# Side-chain swaps in a minibinder against a RelE family toxin

Target, a type II toxin-antitoxin system RelE family toxin from Eggerthellaceae (possibly a single domain of it): MGFKLQLEKNFVKHYRKLTAVERGMVDDKLRILARDPWHPSLRTKRIQGTGEFEVSVNMDIRMAIVFEGDKLIIMLDIDHHDKLLRRRSSR

Starting design, a 69-residue minibinder: ELSPKERIKILQKFLEILYSDDDEDDGGSITIVIDPDDPDNFSFLMHLLAEGADELEEFLREERRRRRR

Backbone model:
């Protein structure tokens, strides 16, 4: 059994701003993420200095996540790589 | 696994997020929980997130019409 995904407000707001093609790629990655967050295609890695992880959608788009126990992933944010890291890095 | 009533509650919360631009930092995040292993609900919810509140509202009006019949 995989994970459920909890979509946070900023994730939803930024997901809507993506193009339809980009949203389709995100949807595909969300299905993979829920079954196996460590799947090689996701390139999941810790965001340095935080308890959060970065997940790759494509060459540019990234998602920020955190694990809540063993059954839930909280989708914190999504954006293009530079913008996402700027928002999620330590202050 | 979401019933029609649960879907309506989620859409109502989603509409609140979309039309409330004022208070992103009030400490309460409106959250939507999805299960991608339920492909019908996943596709439905992601479609609603992508298409915006107006299309969601029209979908809900059509659902109510069908049930009233």
């Amino acid at each position: 059994m995989g994970f459920k995904l909890q979509l946070e407000k900023n994730f939803v707001k930024h997901y809507r701003k993506l193009t339809a093609v980009e949203r389709g790629m995100v949807d595909d990655k969300l299905r993979i993420l829920a079954r196996d967050p460590w799947h090689p295609s996701l390139r999941t890695k810790r965001i340095q200095g935080t308890g959060e992880f970065e997940v790759s959608v494509n060459m540019d788009i990234r998602m920020a996540i955190v694990f809540e126990g063993d059954k839930l992933i909280i989708m914190l944010d999504i954006d293009h790589h530079d913008k996402l890291l700027r928002r999620r890095s330590s202050r | 696994e979401l019933s029609p009533k649960e879907r309506i509650k989620i859409l109502q919360k989603f509409l609140e997020i979309l039309y409330s631009d004022d208070d992103e930092d009030d400490g309460g995040s409106i959250t939507i929980v999805i299960d991608p292993d339920d492909p019908d609900n996943f596709s439905f919810l992601m479609h609603l997130l992508a298409e915006g509140a107006d299309e969601l509202e029209e979908f809900l009006r059509e659902e109510r019409r069908r049930r009233r019949r």

The site comprised a target strand (Lys4 to Leu7) and neighboring helices bearing Lys9, Val12, Arg16, Asp27, Arg31 and Arg35. The starting binder paired its own strand with the target's and set its first and second helices against the helical surface. All structures and binding outcomes described here were computed by a predictive model, not measured.

Swaps are written for binder residues, and each variant was built on, and compared with, the best design so far.

## The strand and the loops

Variant 1 combined p.Pro36Ala, p.Asp37Leu and p.Glu51Leu and was favored by the calculation. Ala36 only grazed the target patch around Leu5, Arg31 and Ala34 where proline had packed. Leu37 exchanged a salt bridge to target Arg35 for packing against Ala34 and Arg35, and Leu51 gained a backbone hydrogen bond to target Arg16. Arginine's aliphatic stem can pack against leucine, which may have offset the lost ion pair. All three swaps were carried forward.

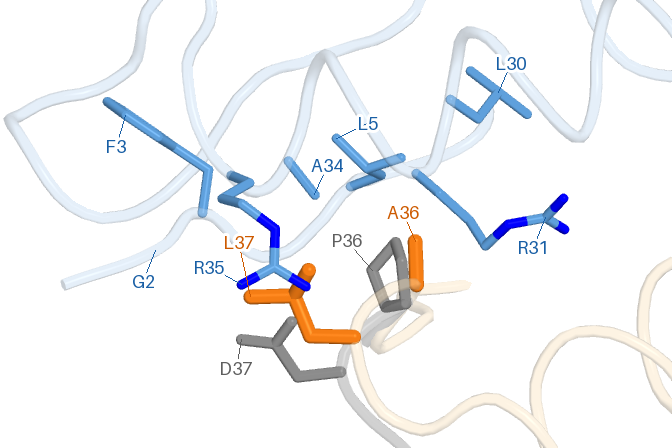
Swaps p.Pro36Ala and p.Asp37Leu near target Leu5, Arg31, Ala34 and Arg35, with old side chains gray, new ones orange and target residues blue. Each close-up shows one of several predicted models, with close polar atoms joined by dashes; the discussion ignores those that don't recur across predictions.

Variant 2, with p.Ile30Val and p.Ile32Val, ranked about level and was not adopted. Position 30 remained at the fringe of the site, and Val32 kept the backbone pairing with target Leu7. Both amino acids are β-branched and suit strands, so the missing methyl group probably mattered little.

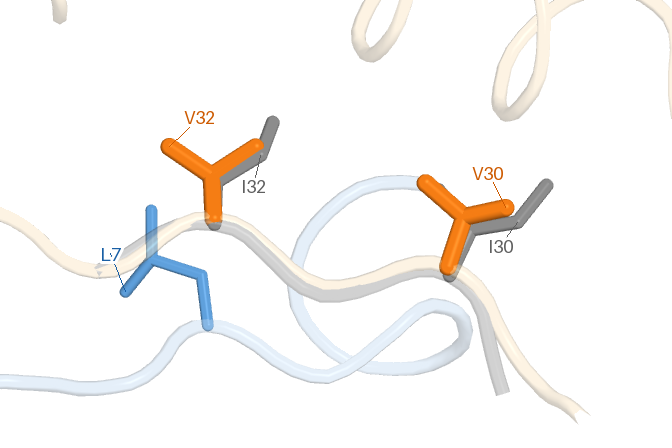
Swaps p.Ile32Val and p.Ile30Val beside target Leu7.

In variant 3, p.Ile32Arg, p.Leu49Trp and p.Leu51Val were together predicted to be severely damaging. The model could not place the binder reliably. Ile32 had paired with target Leu7, Leu49 had packed against target Val12 and Tyr15, and Leu51 had bonded to target Arg16. A charge on the strand or a bulky indole at 49 may have been hard to accommodate.

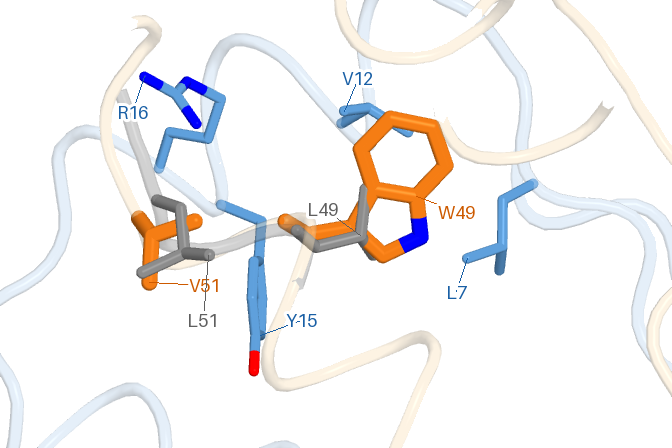
Swaps p.Leu49Trp and p.Leu51Val with target Leu7, Val12, Tyr15 and Arg16.

## The second helix and its surroundings

Variant 4 introduced p.Glu24Ile, p.Ile32Tyr, p.Phe42Met and p.Leu51Asn, and ranked far lower. No dependable binding geometry emerged. Replacing the Phe42 ring, which had rested on target Asp27, Leu30 and Arg31, or enlarging strand position 32 could have been responsible, but the four swaps could not be separated.

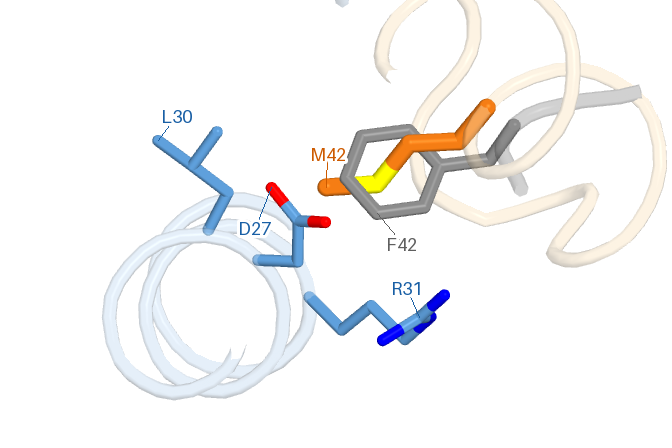
Swap p.Phe42Met facing target Asp27, Leu30 and Arg31.

The pair p.Glu24Pro and p.Phe42Tyr, variant 5, was disfavored by the calculation. Tyr42 hydrogen-bonded to the backbone of target Asp27 but no longer packed on Leu30, and binder Ala50 lost contact with target Arg23. Pro24 gave up a marginal contact with target Lys9. The added hydroxyl may have shifted the ring off its nonpolar seat.

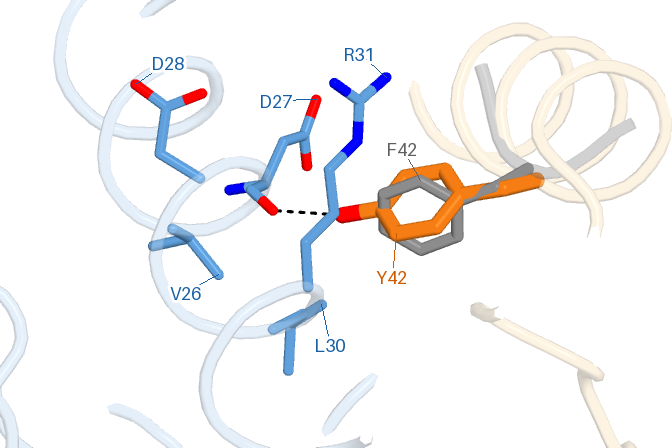
Swap p.Phe42Tyr among target Asp27, Leu30 and Arg31.

## The first helix and the strand

Variant 6 carried p.Ile17Met, p.Asp21Ile, p.Thr31Ser and p.Ile32Val, and it ranked higher. Whereas Asp21 had scarcely reached target Lys13, Ile21 packed against Lys9, Val12 and Lys13, plausibly covering the valine and the lysine stems with a nonpolar group. Met17 shifted from target Val12 and Lys13 to Lys9 and Val12. Ser31 added a hydrogen bond to target Gln6, and Val32 preserved the strand pairing. The set was kept, with no single swap credited.

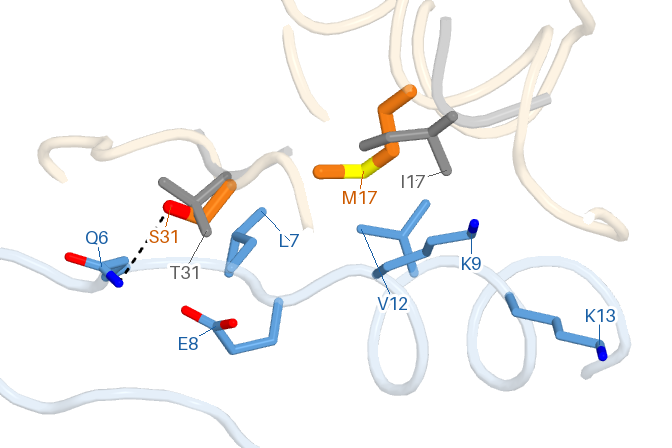
Swaps p.Ile17Met and p.Thr31Ser near target Gln6, Glu8, Lys9, Val12 and Lys13.

In variant 7, p.Gly27Asp and p.Ile30Val were predicted to be tolerated, without gain, and were set aside. Position 27 had no lasting target contact before or after, and Val30 only brushed target Lys9.

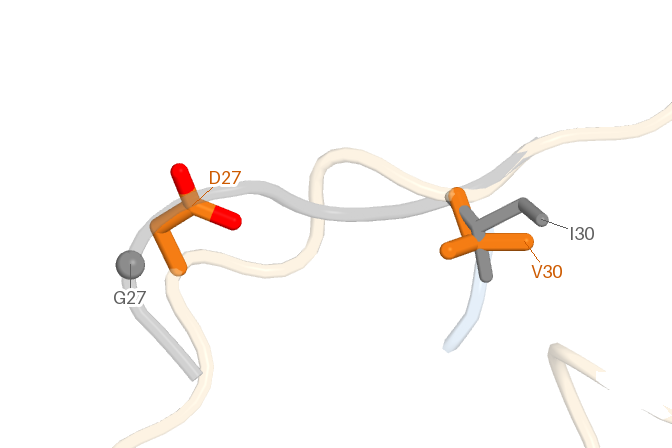
Swaps p.Ile30Val and p.Gly27Asp, with no target residue close enough to be drawn.

For variant 8, p.Ile34Val with p.Gly52Pro was predicted to be advantageous, and both swaps were retained. Val34 kept the backbone bond to target Leu5 and the packing on Leu7, but stopped packing on Leu5. Pro52, like glycine, barely reached target Arg16, while binder Leu51 regained a backbone bond to that arginine, lost in variant 6. Proline may have stiffened the loop, though the contacts explained little of the gain.

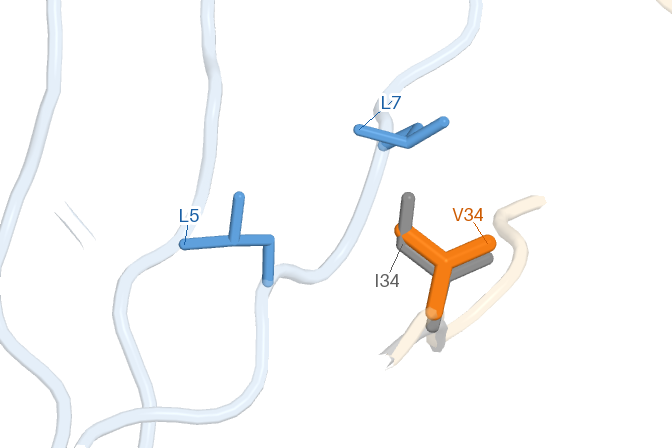
Swap p.Ile34Val against target Leu5 and Leu7.

## The helical contacts and adjoining loops

Variant 9, p.Asp26Trp plus p.Leu37Tyr, ranked lower. Trp26 gained a backbone hydrogen bond to target Lys9. Tyr37 preserved leucine's packing on target Ala34 and Arg35 and added hydrogen bonds to the target backbone at Gly2, Phe3 and Ala34. These extra contacts did not account for the decline.

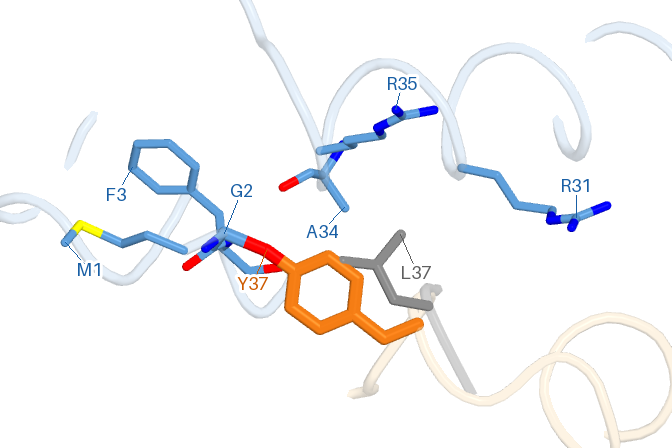
Swap p.Leu37Tyr beside target Gly2, Phe3, Ala34 and Arg35.

With p.Leu18Arg, p.Ser29Asn and p.Phe42Leu, variant 10 was strongly disfavored. Arg18 still packed on target Arg16 but brought like charges together, and Asn29 made no stable contact. Leu42 retained only Arg31 of the target residues that phenylalanine had covered. Binder salt bridges to target Lys13 and Lys4 also disappeared. Repulsion and reduced packing probably both contributed.

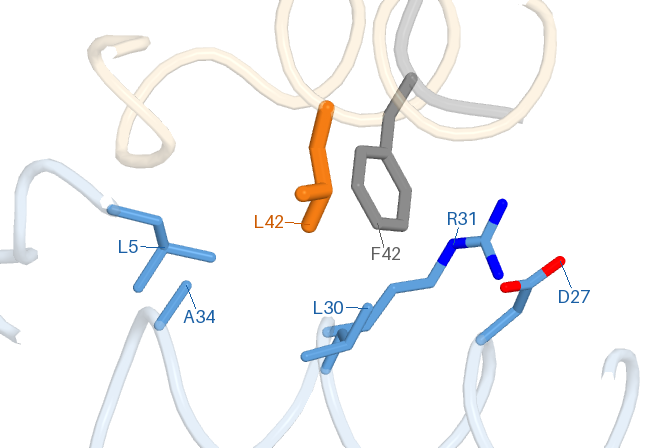
Swap p.Phe42Leu with target Asp27, Leu30 and Arg31.

Variant 11 paired p.Leu18Val with p.Phe42Leu and ranked lower than the best design so far. Val18 maintained the packing on target Arg16, while Leu42 again lost target Asp27 and Leu30, and the same salt bridges vanished. The milder decline was consistent with an extra penalty from Arg18 in variant 10, although that variant also carried Asn29.

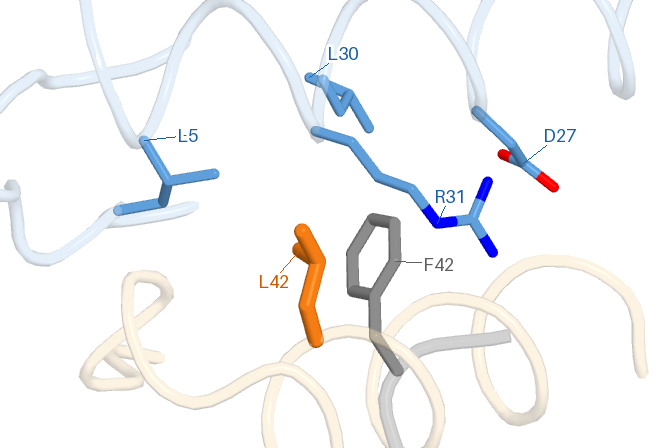
Swap p.Phe42Leu near target Leu5, Asp27, Leu30 and Arg31.

The swaps p.Val32Ile, p.Leu37Tyr and p.Leu51Gln made up variant 12, which the calculation disfavored. Ile32 and Gln51 kept the backbone bonds to target Leu7 and Arg16, respectively. Tyr37 packed on target Arg35 but lost Ala34. Together with variant 9, this suggested that the corner suited leucine better than a large polar ring, although tyrosine was never tried alone.

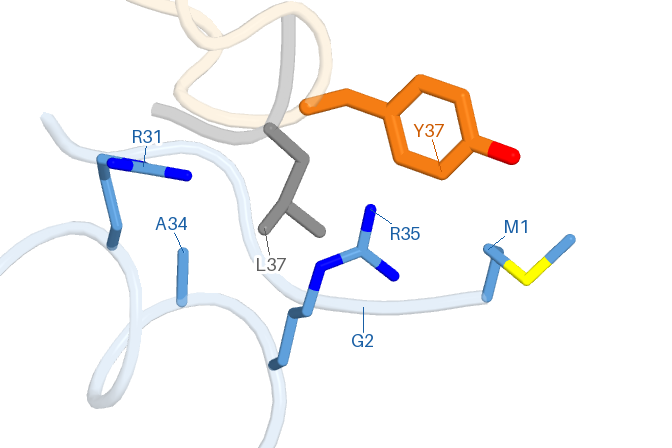
Swap p.Leu37Tyr next to target Arg31, Ala34 and Arg35.

In variant 13, p.Ala50Asp and p.Leu51Asp were predicted to be highly damaging. Asp50 replaced alanine's packing on target Arg23 with a salt bridge, but Asp51 lost the bond to target Arg16. Binder Ser43 and Met46 also lost contacts with target Arg31 and Leu7, respectively. Adjacent carboxylates may have disturbed the helix end or been too costly to strip of water.

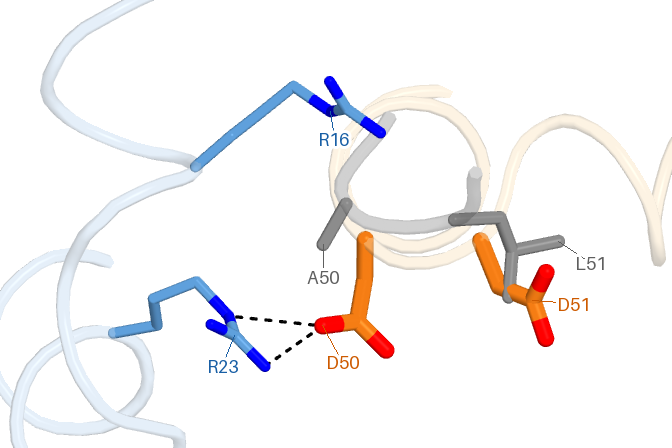
Swaps p.Ala50Asp and p.Leu51Asp facing target Arg16 and Arg23.

Variant 14, p.Phe42Glu with p.Leu49Tyr, ranked much lower. Its position on the target was unresolved. Judging from the earlier geometry, Glu42 would have substituted a charge for a packing ring near target Asp27, and Tyr49 might have crowded target Val12, which leucine had contacted.

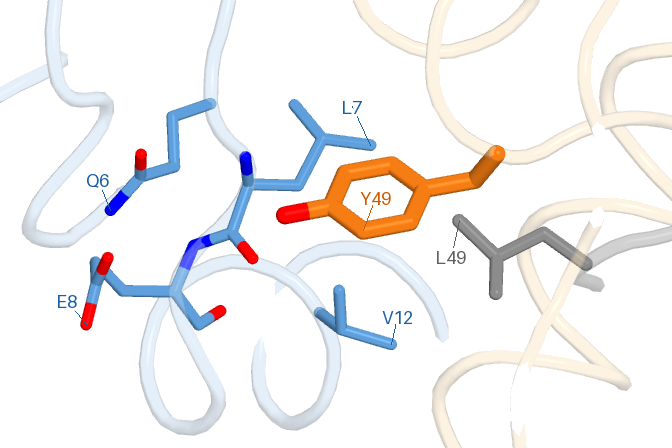
Swap p.Leu49Tyr superposed on the earlier design's pose, with target Gln6, Leu7, Glu8 and Val12.

## The acidic segment and other binder surfaces

Variant 15 introduced p.Asp22Glu and p.Gly28Lys and was favored by the calculation. Asp22 had formed a salt bridge with target Lys13, whereas Glu22 paired with target Arg16, perhaps through its longer reach. Lys28 gained a backbone hydrogen bond to target Lys9, so its charge was not evidently the cause. Other binder bonds to that lysine rearranged, and Val32 began packing on target Leu7. Both swaps were carried forward.

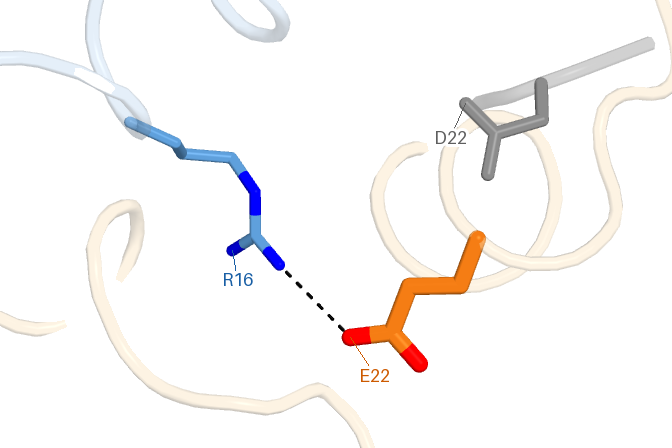
Swap p.Asp22Glu beside target Arg16, with the old binder superposed on the new pose.

Variant 16, comprising p.Gly27Asp, p.Glu63Ala and p.Arg67Glu, left the ranking essentially unchanged and was not kept. None of these loop or third-helix positions engaged the target persistently, which probably explained the indifference to charge.

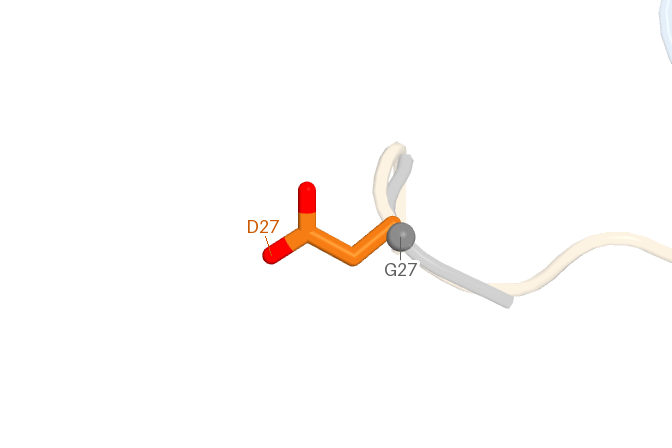
Swap p.Gly27Asp, with no target residue near enough to be shown.

Together, p.Val34Asp, p.Ala36Tyr, p.Met46Gln and p.Leu49Tyr (variant 17) were heavily disfavored. The model found no trustworthy arrangement of the complex. Val34 and Met46 had both packed on target Leu7, Ala36 had lain against target Arg31, and Leu49 had bonded to target Arg16. Polar replacements at the first two and bulky rings at the others were all plausible causes.

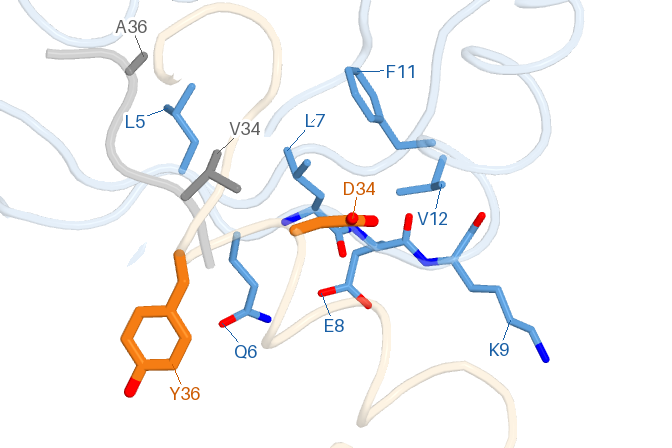
Swaps p.Ala36Tyr and p.Val34Asp superposed on the earlier design's pose, with target Leu5, Gln6, Leu7 and Glu8.

In variant 18, p.Gly27Asp and p.Pro39Glu were predicted to be neutral and were not adopted. Asp27 of the binder stayed clear of the target, and Glu39, replacing a proline with no stable contact, only skimmed target Arg35 without forming a salt bridge.

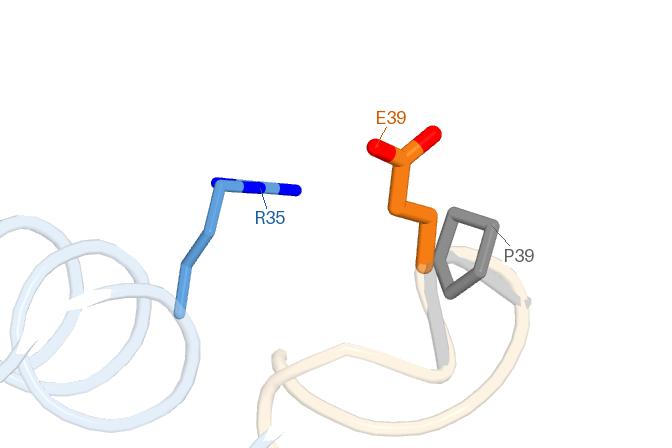
Swap p.Pro39Glu near target Arg35.

## The interface as a whole

The best design overall was variant 15, which also held the swaps from variants 1, 6 and 8. It ranked far higher than the starting design, and its interface was predicted with confidence.

Final design: ELSPKERIKILQKFLEMLYSIEDEDDGKSISVVVDALDPDNFSFLMHLLALPADELEEFLREERRRRRR

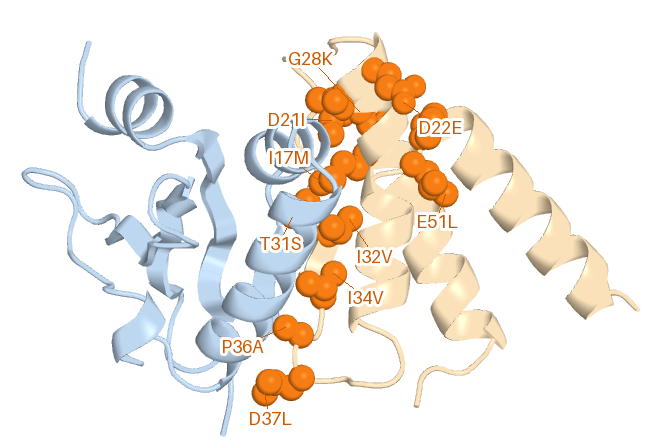
The final complex, with the target pale blue, the binder pale orange and side chains that differ from the start as orange spheres.

The predictions favored a binder strand paired with target Leu5 and Leu7, with compact β-branched residues at 32 and 34 and serine at 31 bonding to target Gln6. They also favored nonpolar packing on the basic helical surface: binder Met17 and Ile21 around target Val12, Leu18 on target Arg16, and Leu37 on target Ala34 and Arg35, with Glu22 supplying a salt bridge to target Arg16. In and just beyond the second helix, the preferred arrangement had Phe42 spanning target Asp27, Leu30 and Arg31, Met46 on target Leu7 and Tyr15, a small Ala50 on target Arg23, and leucines at 49 and 51.

Because swaps came in groups, these preferences were inferences. The calculation argued against replacing Phe42, placing aromatic rings at 37 or 49, putting large or charged residues in the strand, setting a positive charge at 18, and introducing aspartates at 50 and 51. Extra hydrogen bonds or salt bridges did not by themselves ensure a higher ranking, particularly where packing was lost.